User: What chemical problem does this site on the DUF982 domain-containing protein from Sphingomonas pose for a nanobody?

Expert: Its helices and loops mix greasy leucines and methionines with charged side chains. A binder has to cover nonpolar surface without stranding polar groups away from water. All structures and outcomes here are computed, not measured.

User: These are the sequences, each numbered sequentially rather than by an antibody scheme.

Target: MYHYLDRTTSSLDLGGRFIVWATRGWVQAVGRRHCPCNALIEGFTRWNAAEALQPFSMAMAILHCEAREPLYFRAPGHSRVSDDEALMLDLFEQAPRRPQAEMREMLGMIVPPESAPALQIAIETAAAAFEAIGLSPSAQQ

Starting nanobody: EVQLVESGGGLVQTGDSLRLSCAASGSVYRIYWMAWFRQAPGKQRELVARVDMFQETDYADFAKVRFTISRDTAKQTVYLQMSSLRPEDTAVYYCAVYKRSEQYWGQGTQVTVSS

The predicted pose of the binder on its target:
């Protein structure tokens, strides 16, 4: 996890850069009062990630509305990863590798208990879709 | 703000074991890692071990064999199990946490290992 802290976006692998792009794009669309799925669909389709869009957008919506403390994501094109962007990268890297009980416990640090089951399903579904097409992030040096 | 309370230090003999605890309170959501550092008299503070939200650990070379860090996420508590203690392990042990690009520090707990 700490391997994503204080990273430049250019140092991330393809999956990492895609997820940071998608996260920032989602937040930008909501801030402009646009549909985030419409804003992201072209990029997700171009990368064969269309199956990940809806569960990804659901995860973002739950995080945006239900997080115990607000998450901070940088503007699109910013050269550095924020702490909460590093968290997103870790979530998508770890979700295919972790038992569901461990994921649930960690998500309880981010959202209230009543929100954690829906968030977990959304993250695990999106992470599996990303992994199937080679967009799972890795912190490998 | 995060407040940290260390406990478990004391005077022990060479070869003994000791367990340190550190409880975090206050604004404890999304603590990215918890760690133990130590500072011996006349030396710089050095990392002993660190554990993140996903339970991944990082140890200093001197600690890899004899020390074990663990984290109870529900209690926001980090532990350091120290075994086969030596006089060179004598130091003030500090708990640290990382949140929102800031590090928070405890006041420290003294560990003294006599010959």
């Amino acid at each position: 996890m700490y391997h994503y802290l204080d990273r430049t976006t250019s140092s991330l692998d393809l999956g990492g850069r895609f997820i940071v792009w998608a996260t920032r794009g989602w937040v930008q669309a909501v801030g402009r009062r646009h549909c985030p799925c419409n804003a992201l669909i072209e990029g997700f389709t171009r990368w064969n990630a269309a199956e990940a869009l809806q569960p990804f957008s659901m995860a973002m919506a739950i995080l945006h509305c239900e997080a115990r403390e607000p998450l901070y994501f940088r503007a699109p094109g910013h050269s550095r990863v924020s702490d909460d962007e590093a968290l997103m990268l870790d979530l998508f890297e770890q979700a295919p590798r972790r038992p569901q009980a461990e994921m649930r416990e960690m998500l309880g640090m981010i959202v209230p208990p009543e929100s954690a089951p829906a968030l977990q399903i959304a993250i695990e579904t999106a992470a599996a879709a990303f992994e199937a097409i080679g967009l799972s992030p890795s912190a490998q040096q | 703000e995060v407040q940290l309370v260390e406990s478990g230090g004391g005077l022990v003999q060479t070869g003994d074991s000791l367990r340190l605890s550190c409880a975090a309170s206050g604004s404890v959501y999304r603590i990215y890692w918890m760690a133990w550092f130590r500072q011996a008299p006349g030396k710089q503070r050095e990392l002993v071990a660190r554990v993140d939200m996903f339970q991944e650990t990082d140890y200093a070379d001197f600690a890899k064999v004899r020390f074990t860090i663990s984290r109870d996420t529900a209690k926001q508590t980090v532990y350091l199990q120290m075994s086969s203690l030596r006089p060179e392990d004598t130091a003030v042990y500090y708990c640290a946490v990382y949140k929102r690009s800031e590090q928070y520090w405890g006041q420290g707990t003294q560990v003294t290992v006599s010959s």

Each variant is compared with its parent, the best design so far. What happens with phenylalanine 54 to tyrosine plus aspartate 58 to serine?

Expert: In CDR2, Phe54 lies against target Met1, Asp90, Leu91, Gln94 and Met106, its backbone hydrogen-bonding to Arg98, while Asp58 touches target Tyr2. The pair is predicted to destabilize the complex. No reliable binding pose emerges, and neither substitution can be singled out.

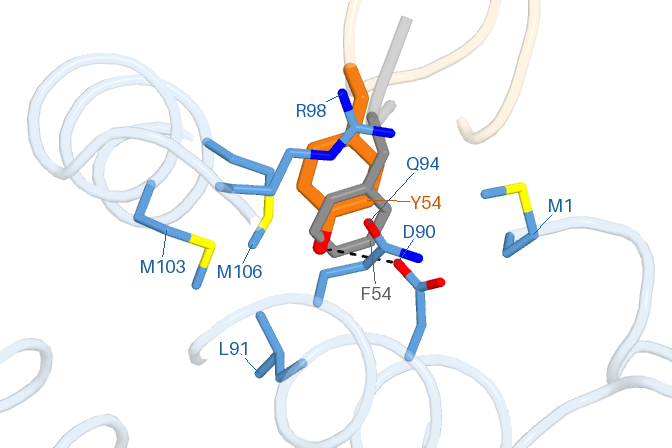
Phenylalanine 54 to tyrosine, with the old side chain gray, the new one orange and target residues including Leu91, Gln94 and Met106 blue. Dashes in these pictures mark polar contacts in a single prediction; the text counts only contacts that most of the models share.

User: What about tyrosine 98 to leucine?

Expert: This CDR3 tyrosine rests on target Leu5 and Asp83 and hydrogen-bonds to the latter. Leucine is predicted to destabilize the complex greatly. Its placement is uncertain, but it offers neither a flat ring nor a hydroxyl, which may explain the loss.

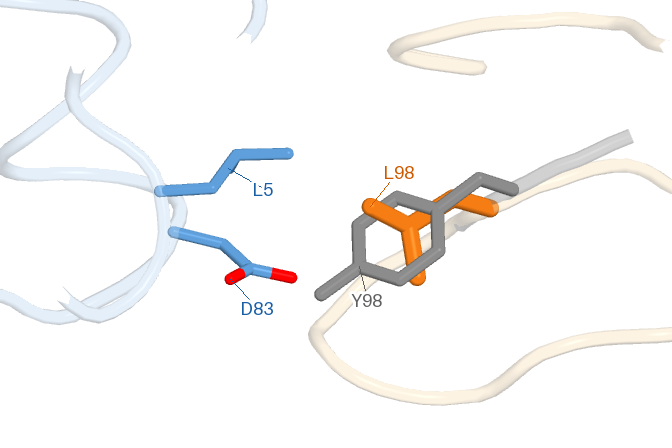
Tyrosine 98 to leucine beside target Leu5 and Asp83.

User: And arginine 30 to tryptophan with phenylalanine 54 to tyrosine?

Expert: Arg30, in CDR1, forms a salt bridge with target Asp84, hydrogen-bonds to the backbone of Glu69 and Pro70, and touches Ile110. Phe54 has its contacts around target Leu91 and Met106. Predicted stability falls. With no dependable pose and two substitutions, tryptophan's own effect is unknown.

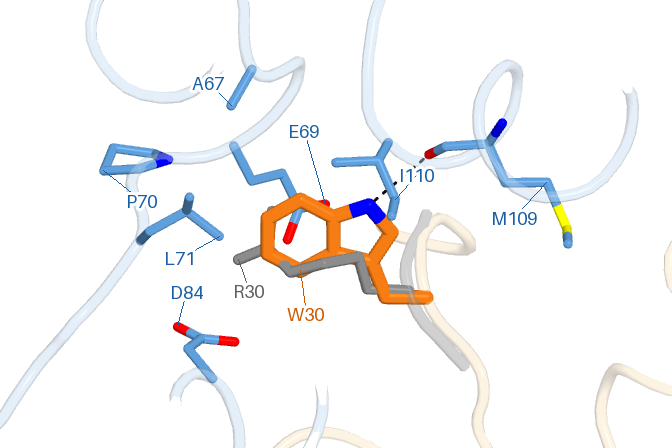
Arginine 30 to tryptophan near target Glu69, Asp84 and Ile110.

User: How does arginine 30 to valine fare with tyrosine 98 to histidine?

Expert: The old residues hold neighboring target acids, Arg30 at Asp84 and Tyr98 at Asp83. This variant is predicted to destabilize the complex. The model cannot place it convincingly, and either shorter side chain could be responsible.

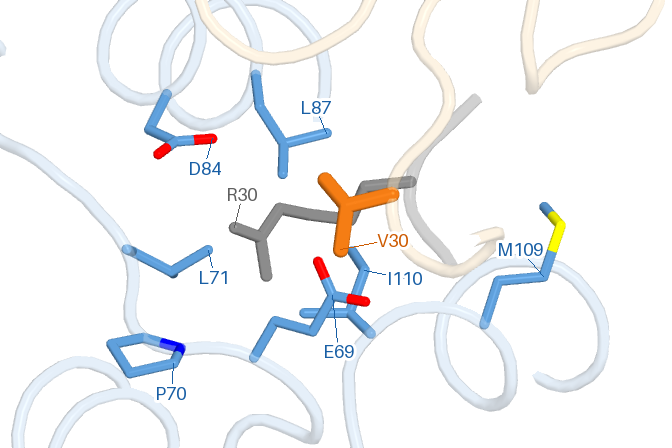
Arginine 30 to valine near target Glu69, Leu71 and Asp84.

User: What does aspartate 52 to asparagine do?

Expert: Asp52, in CDR2, touches target Met1 and hydrogen-bonds to its backbone. Predicted stability is essentially unchanged, so the parent stays. Asn52 only grazes Met1, while binder Trp33 picks up target Tyr2. The charge and hydrogen bond appear dispensable.

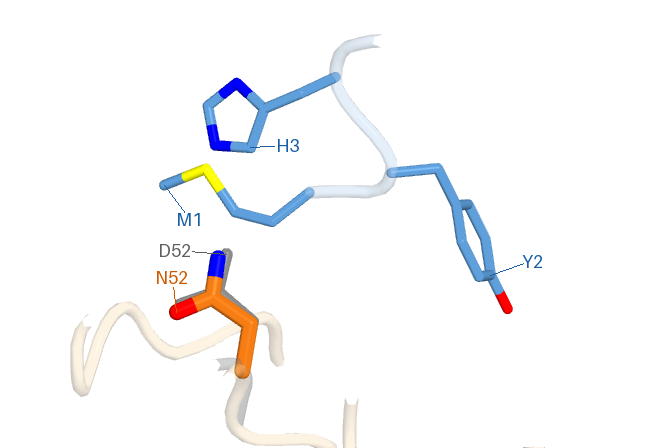
Aspartate 52 to asparagine beside target Met1, Tyr2 and His3.

User: Consider serine 27 to glycine with tyrosine 32 to tryptophan.

Expert: Both are in CDR1. Ser27 hydrogen-bonds to target Glu69; Tyr32 does so to Asp84 and contacts Met1, Leu5 and Asp83. Together the substitutions are predicted to destabilize the complex. Gly27 hardly reaches Glu69, Trp32 lies against target Leu5, Ala86, Leu87 and Asp90, and binder Asp52 and Met53 lose contacts with Met1. Lost hydrogen bonds or the bulkier ring could be the cause.

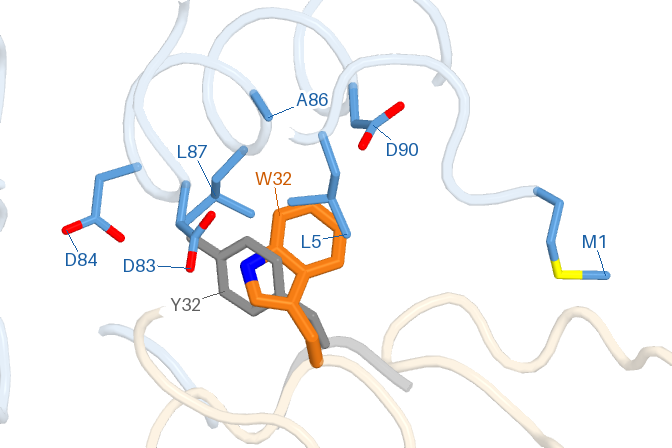
Tyrosine 32 to tryptophan among target Leu5, Asp84, Leu87 and Asp90.

User: What about phenylalanine 54 to tyrosine alone?

Expert: The original ring sits among target Met1, Asp90, Leu91, Gln94 and Met106. Adding a hydroxyl is predicted to destabilize the complex, and no trustworthy pose results. The pocket may lack room or a partner for it. This substitution could account for the losses in both earlier pairs containing it.

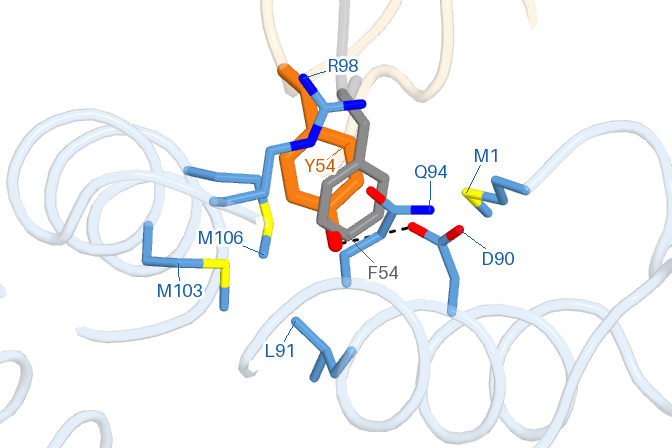
Phenylalanine 54 to tyrosine amid target Met1, Leu91 and Met106.

User: And aspartate 52 to serine?

Expert: Again this replaces the side chain bonded to the backbone of target Met1. Serine is predicted to stabilize the complex, and this variant becomes the parent. Ser52 touches target Tyr2, and binder Phe54 gains Leu87. Binder Glu56 trades its salt bridge with target Arg98 for a hydrogen bond to the Met1 backbone. Since asparagine makes no difference, the gain probably reflects the loop resettling more than the removal of charge.

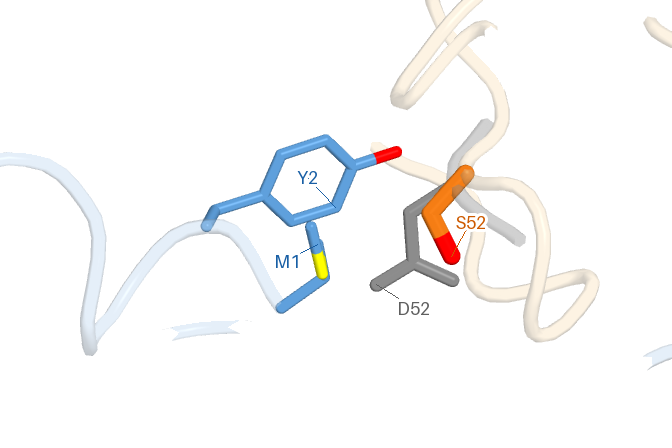
Aspartate 52 to serine beside target Met1 and Tyr2.

User: What follows from serine 52 to methionine with glutamate 56 to glutamine?

Expert: Ser52 touches target Tyr2, and Glu56 hydrogen-bonds to Met1 and Tyr2. The pair is predicted to stabilize the complex, and both are carried forward. Met52 meets target His3 and Gln56 meets Gln94. In CDR1, Tyr29 gains target Met109 and Arg30 gains Leu71, while Tyr32 loses its bond to Asp84. A broader shift in fit may be at work, but the credit cannot be divided.

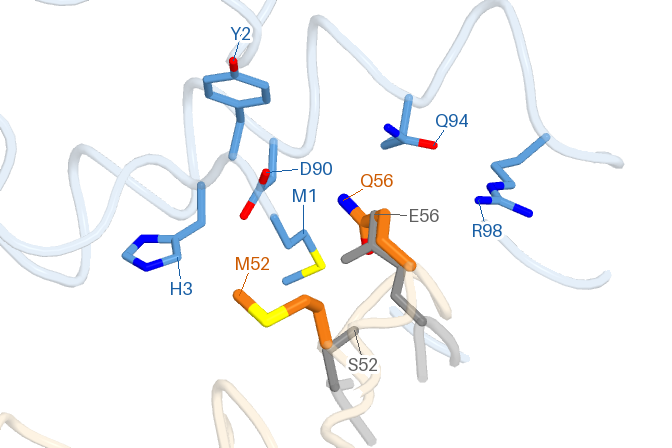
Serine 52 to methionine and glutamate 56 to glutamine near target His3, Gln94 and Arg98.

User: How about tyrosine 29 to serine?

Expert: Tyr29 hydrogen-bonds to target Arg68 and lies across Arg68, Glu69 and Met109. The prediction is a less stable complex. Ser29 makes a hydrogen bond to Glu69, which apparently cannot replace the ring's broad contact.

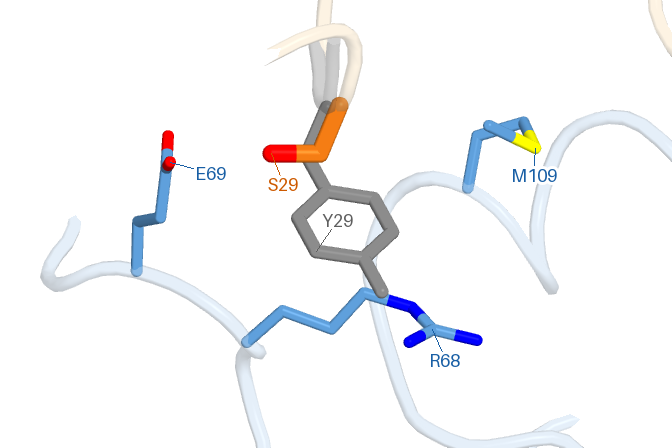
Tyrosine 29 to serine beside target Arg68, Glu69 and Met109.

User: What does phenylalanine 54 to tyrosine do in this parent?

Expert: Phe54 now nestles among target Leu87, Asp90, Leu91, Gln94, Met103 and Met106. Tyrosine is predicted to destabilize the complex severely. There is no reliable pose to inspect, though a snug, largely nonpolar pocket would plausibly resist a hydroxyl.

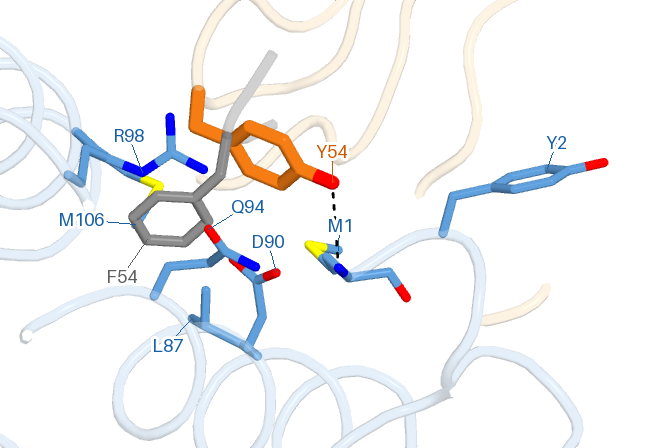
Phenylalanine 54 to tyrosine near target Leu87, Gln94 and Met106.

User: And arginine 30 to phenylalanine?

Expert: Arg30 retains its salt bridge to target Asp84 and its bonds to the Glu69 and Pro70 backbone, and touches Leu71 and Ile110. Phenylalanine is predicted to stabilize the complex, giving a new parent. The ring contacts target Arg68, Glu69, Leu71, Leu87 and Ile110, while binder Arg100 takes over the bridge to Asp84. A greasy patch probably gets better cover without the acid losing a partner.

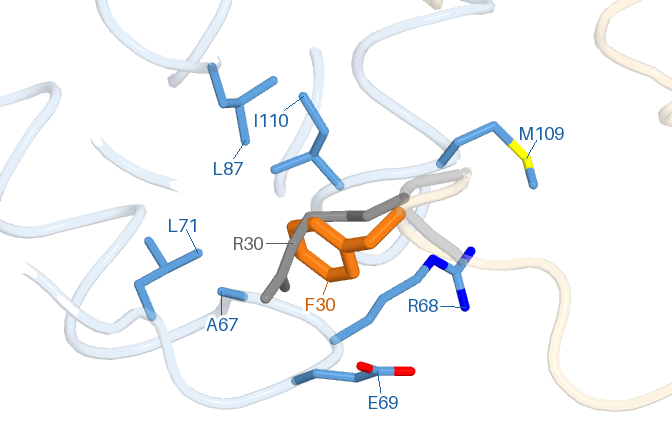
Arginine 30 to phenylalanine among target Leu71, Leu87 and Ile110.

User: What about tyrosine 29 to glutamate?

Expert: Here Tyr29 spans target Arg68 and Met109, hydrogen-bonding to the arginine. This substitution is predicted to destabilize the complex. Glu29 still touches Arg68 but brings its negative charge close to target Glu69. Repulsion may add to the cost of losing the ring, which serine also lacks.

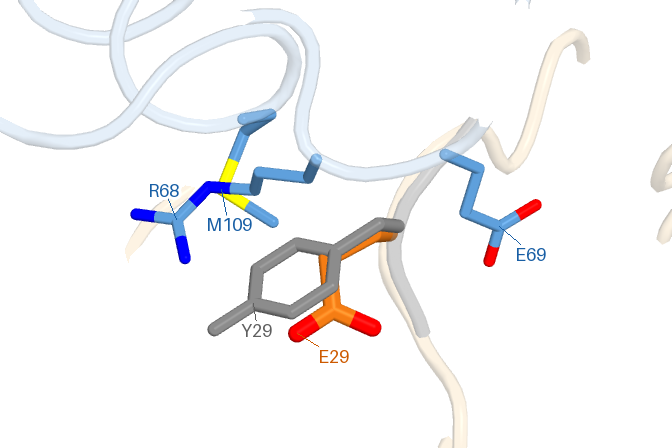
Tyrosine 29 to glutamate beside target Arg68, Glu69 and Met109.

User: And tyrosine 32 to asparagine?

Expert: In this parent, Tyr32 rests on target Leu5 and Ala86 and hydrogen-bonds to Asp90. A large destabilization is predicted. Asn32 touches only target Met1 and Leu5, and binder Met53, Gln55 and Gln56 each lose a contact. The long aromatic side chain may help seat CDR2 as well.

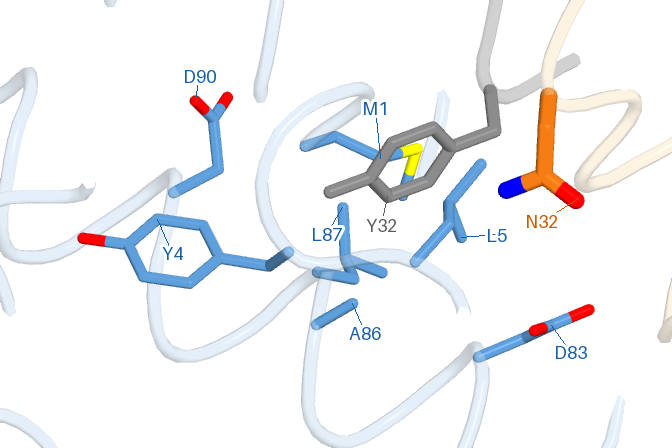
Tyrosine 32 to asparagine near target Leu5, Ala86 and Asp90.

User: How does phenylalanine 54 to tyrosine behave with Phe30 present?

Expert: Phe54 occupies the same pocket, lined by target Leu87, Leu91, Met103 and Met106. The variant is predicted to destabilize the complex strongly. Tyr54 keeps both methionines but loses the leucines and the backbone bond to target Arg98, and binder Tyr32 swaps target Asp90 for Asp84. The hydroxyl seems to stop the ring from seating fully.

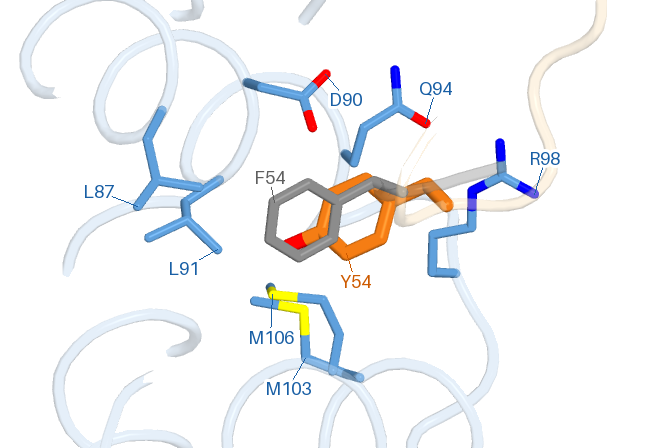
Phenylalanine 54 to tyrosine among target Leu87, Leu91, Met103 and Met106.

User: What about arginine 50 to leucine with aspartate 58 to glycine?

Expert: In CDR2, Arg50 just brushes target His3, and Asp58 touches Met1. Predicted stability drops sharply. Leu50 reaches Met1, and Gly58 has no lasting target contact. Such modest changes in contact do not explain so large a loss.

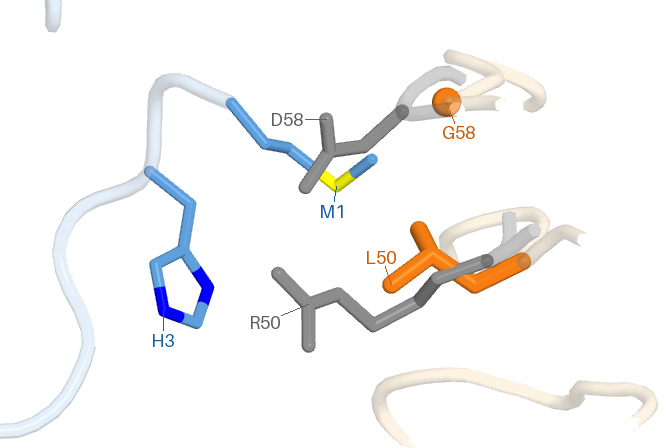
Arginine 50 to leucine and aspartate 58 to glycine near target Met1 and His3.

User: And phenylalanine 54 to glycine?

Expert: That removes the ring from among target Leu87, Leu91, Met103 and Met106. It is predicted to destabilize the complex greatly. Gly54 only skims target Arg98 and Met106, and binder Tyr32 loses its bond to Asp90. An unfilled pocket is the likely cost, perhaps along with a looser loop.

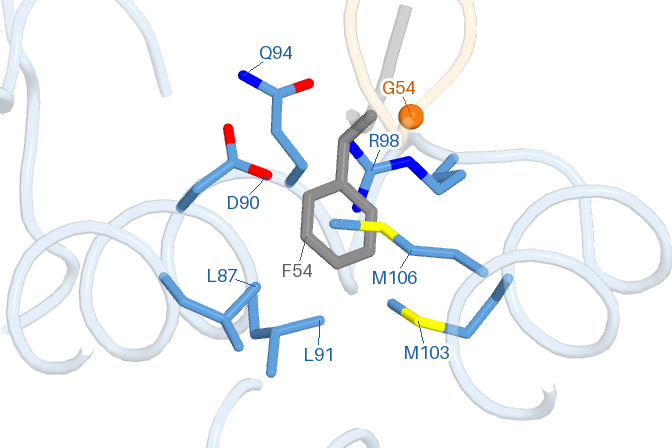
Phenylalanine 54 to glycine amid target Leu87, Leu91, Arg98 and Met106.

User: What happens with phenylalanine 54 to asparagine?

Expert: Besides those leucines and methionines, Phe54 touches polar target Asp90 and Gln94. The complex is predicted to be much less stable. Asn54 hydrogen-bonds to Asp90 and touches Met106, but misses both leucines. A polar bond at the edge apparently cannot make up for the nonpolar filling.

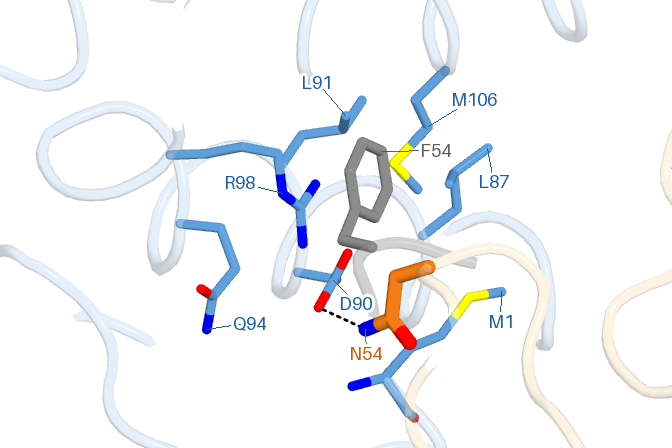
Phenylalanine 54 to asparagine near target Leu87, Asp90 and Met106.

User: Which design is best overall?

Expert: The one carrying arginine 30 to phenylalanine, aspartate 52 to methionine (by way of serine) and glutamate 56 to glutamine. Its complex is predicted to be far more stable than the starting one, with a confidently modelled interface.

Final nanobody: EVQLVESGGGLVQTGDSLRLSCAASGSVYFIYWMAWFRQAPGKQRELVARVMMFQQTDYADFAKVRFTISRDTAKQTVYLQMSSLRPEDTAVYYCAVYKRSEQYWGQGTQVTVSS

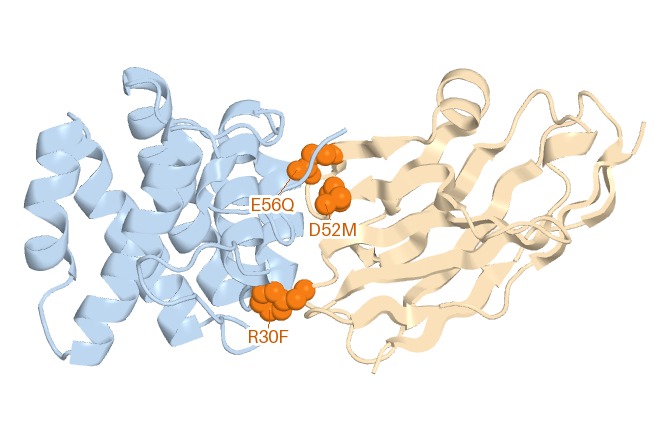
The whole final complex, with the target pale blue, the binder pale orange and side chains that differ from the start as orange spheres.

User: So what does this target want from a binder?

Expert: The predictions favor phenylalanine at binder position 54, in the pocket formed by target Leu87, Leu91, Met103 and Met106, and another at 30, against Leu71, Leu87 and Ile110. Around these they favor tyrosines, which combine a broad ring with a hydrogen bond: binder Tyr29 at target Arg68, Tyr32 at Asp90 and Tyr98 at Asp83. In the model, binder Lys99 and Arg100 balance target Glu69 and Asp84, though neither is varied. Uncharged Met52 and Gln56 are favored as a pair.

The predictions argue against adding a hydroxyl or shrinking the side chain at 54, replacing those tyrosines with smaller residues, placing an acid at 29 near target Glu69, and stripping binder Arg50 and Asp58 together.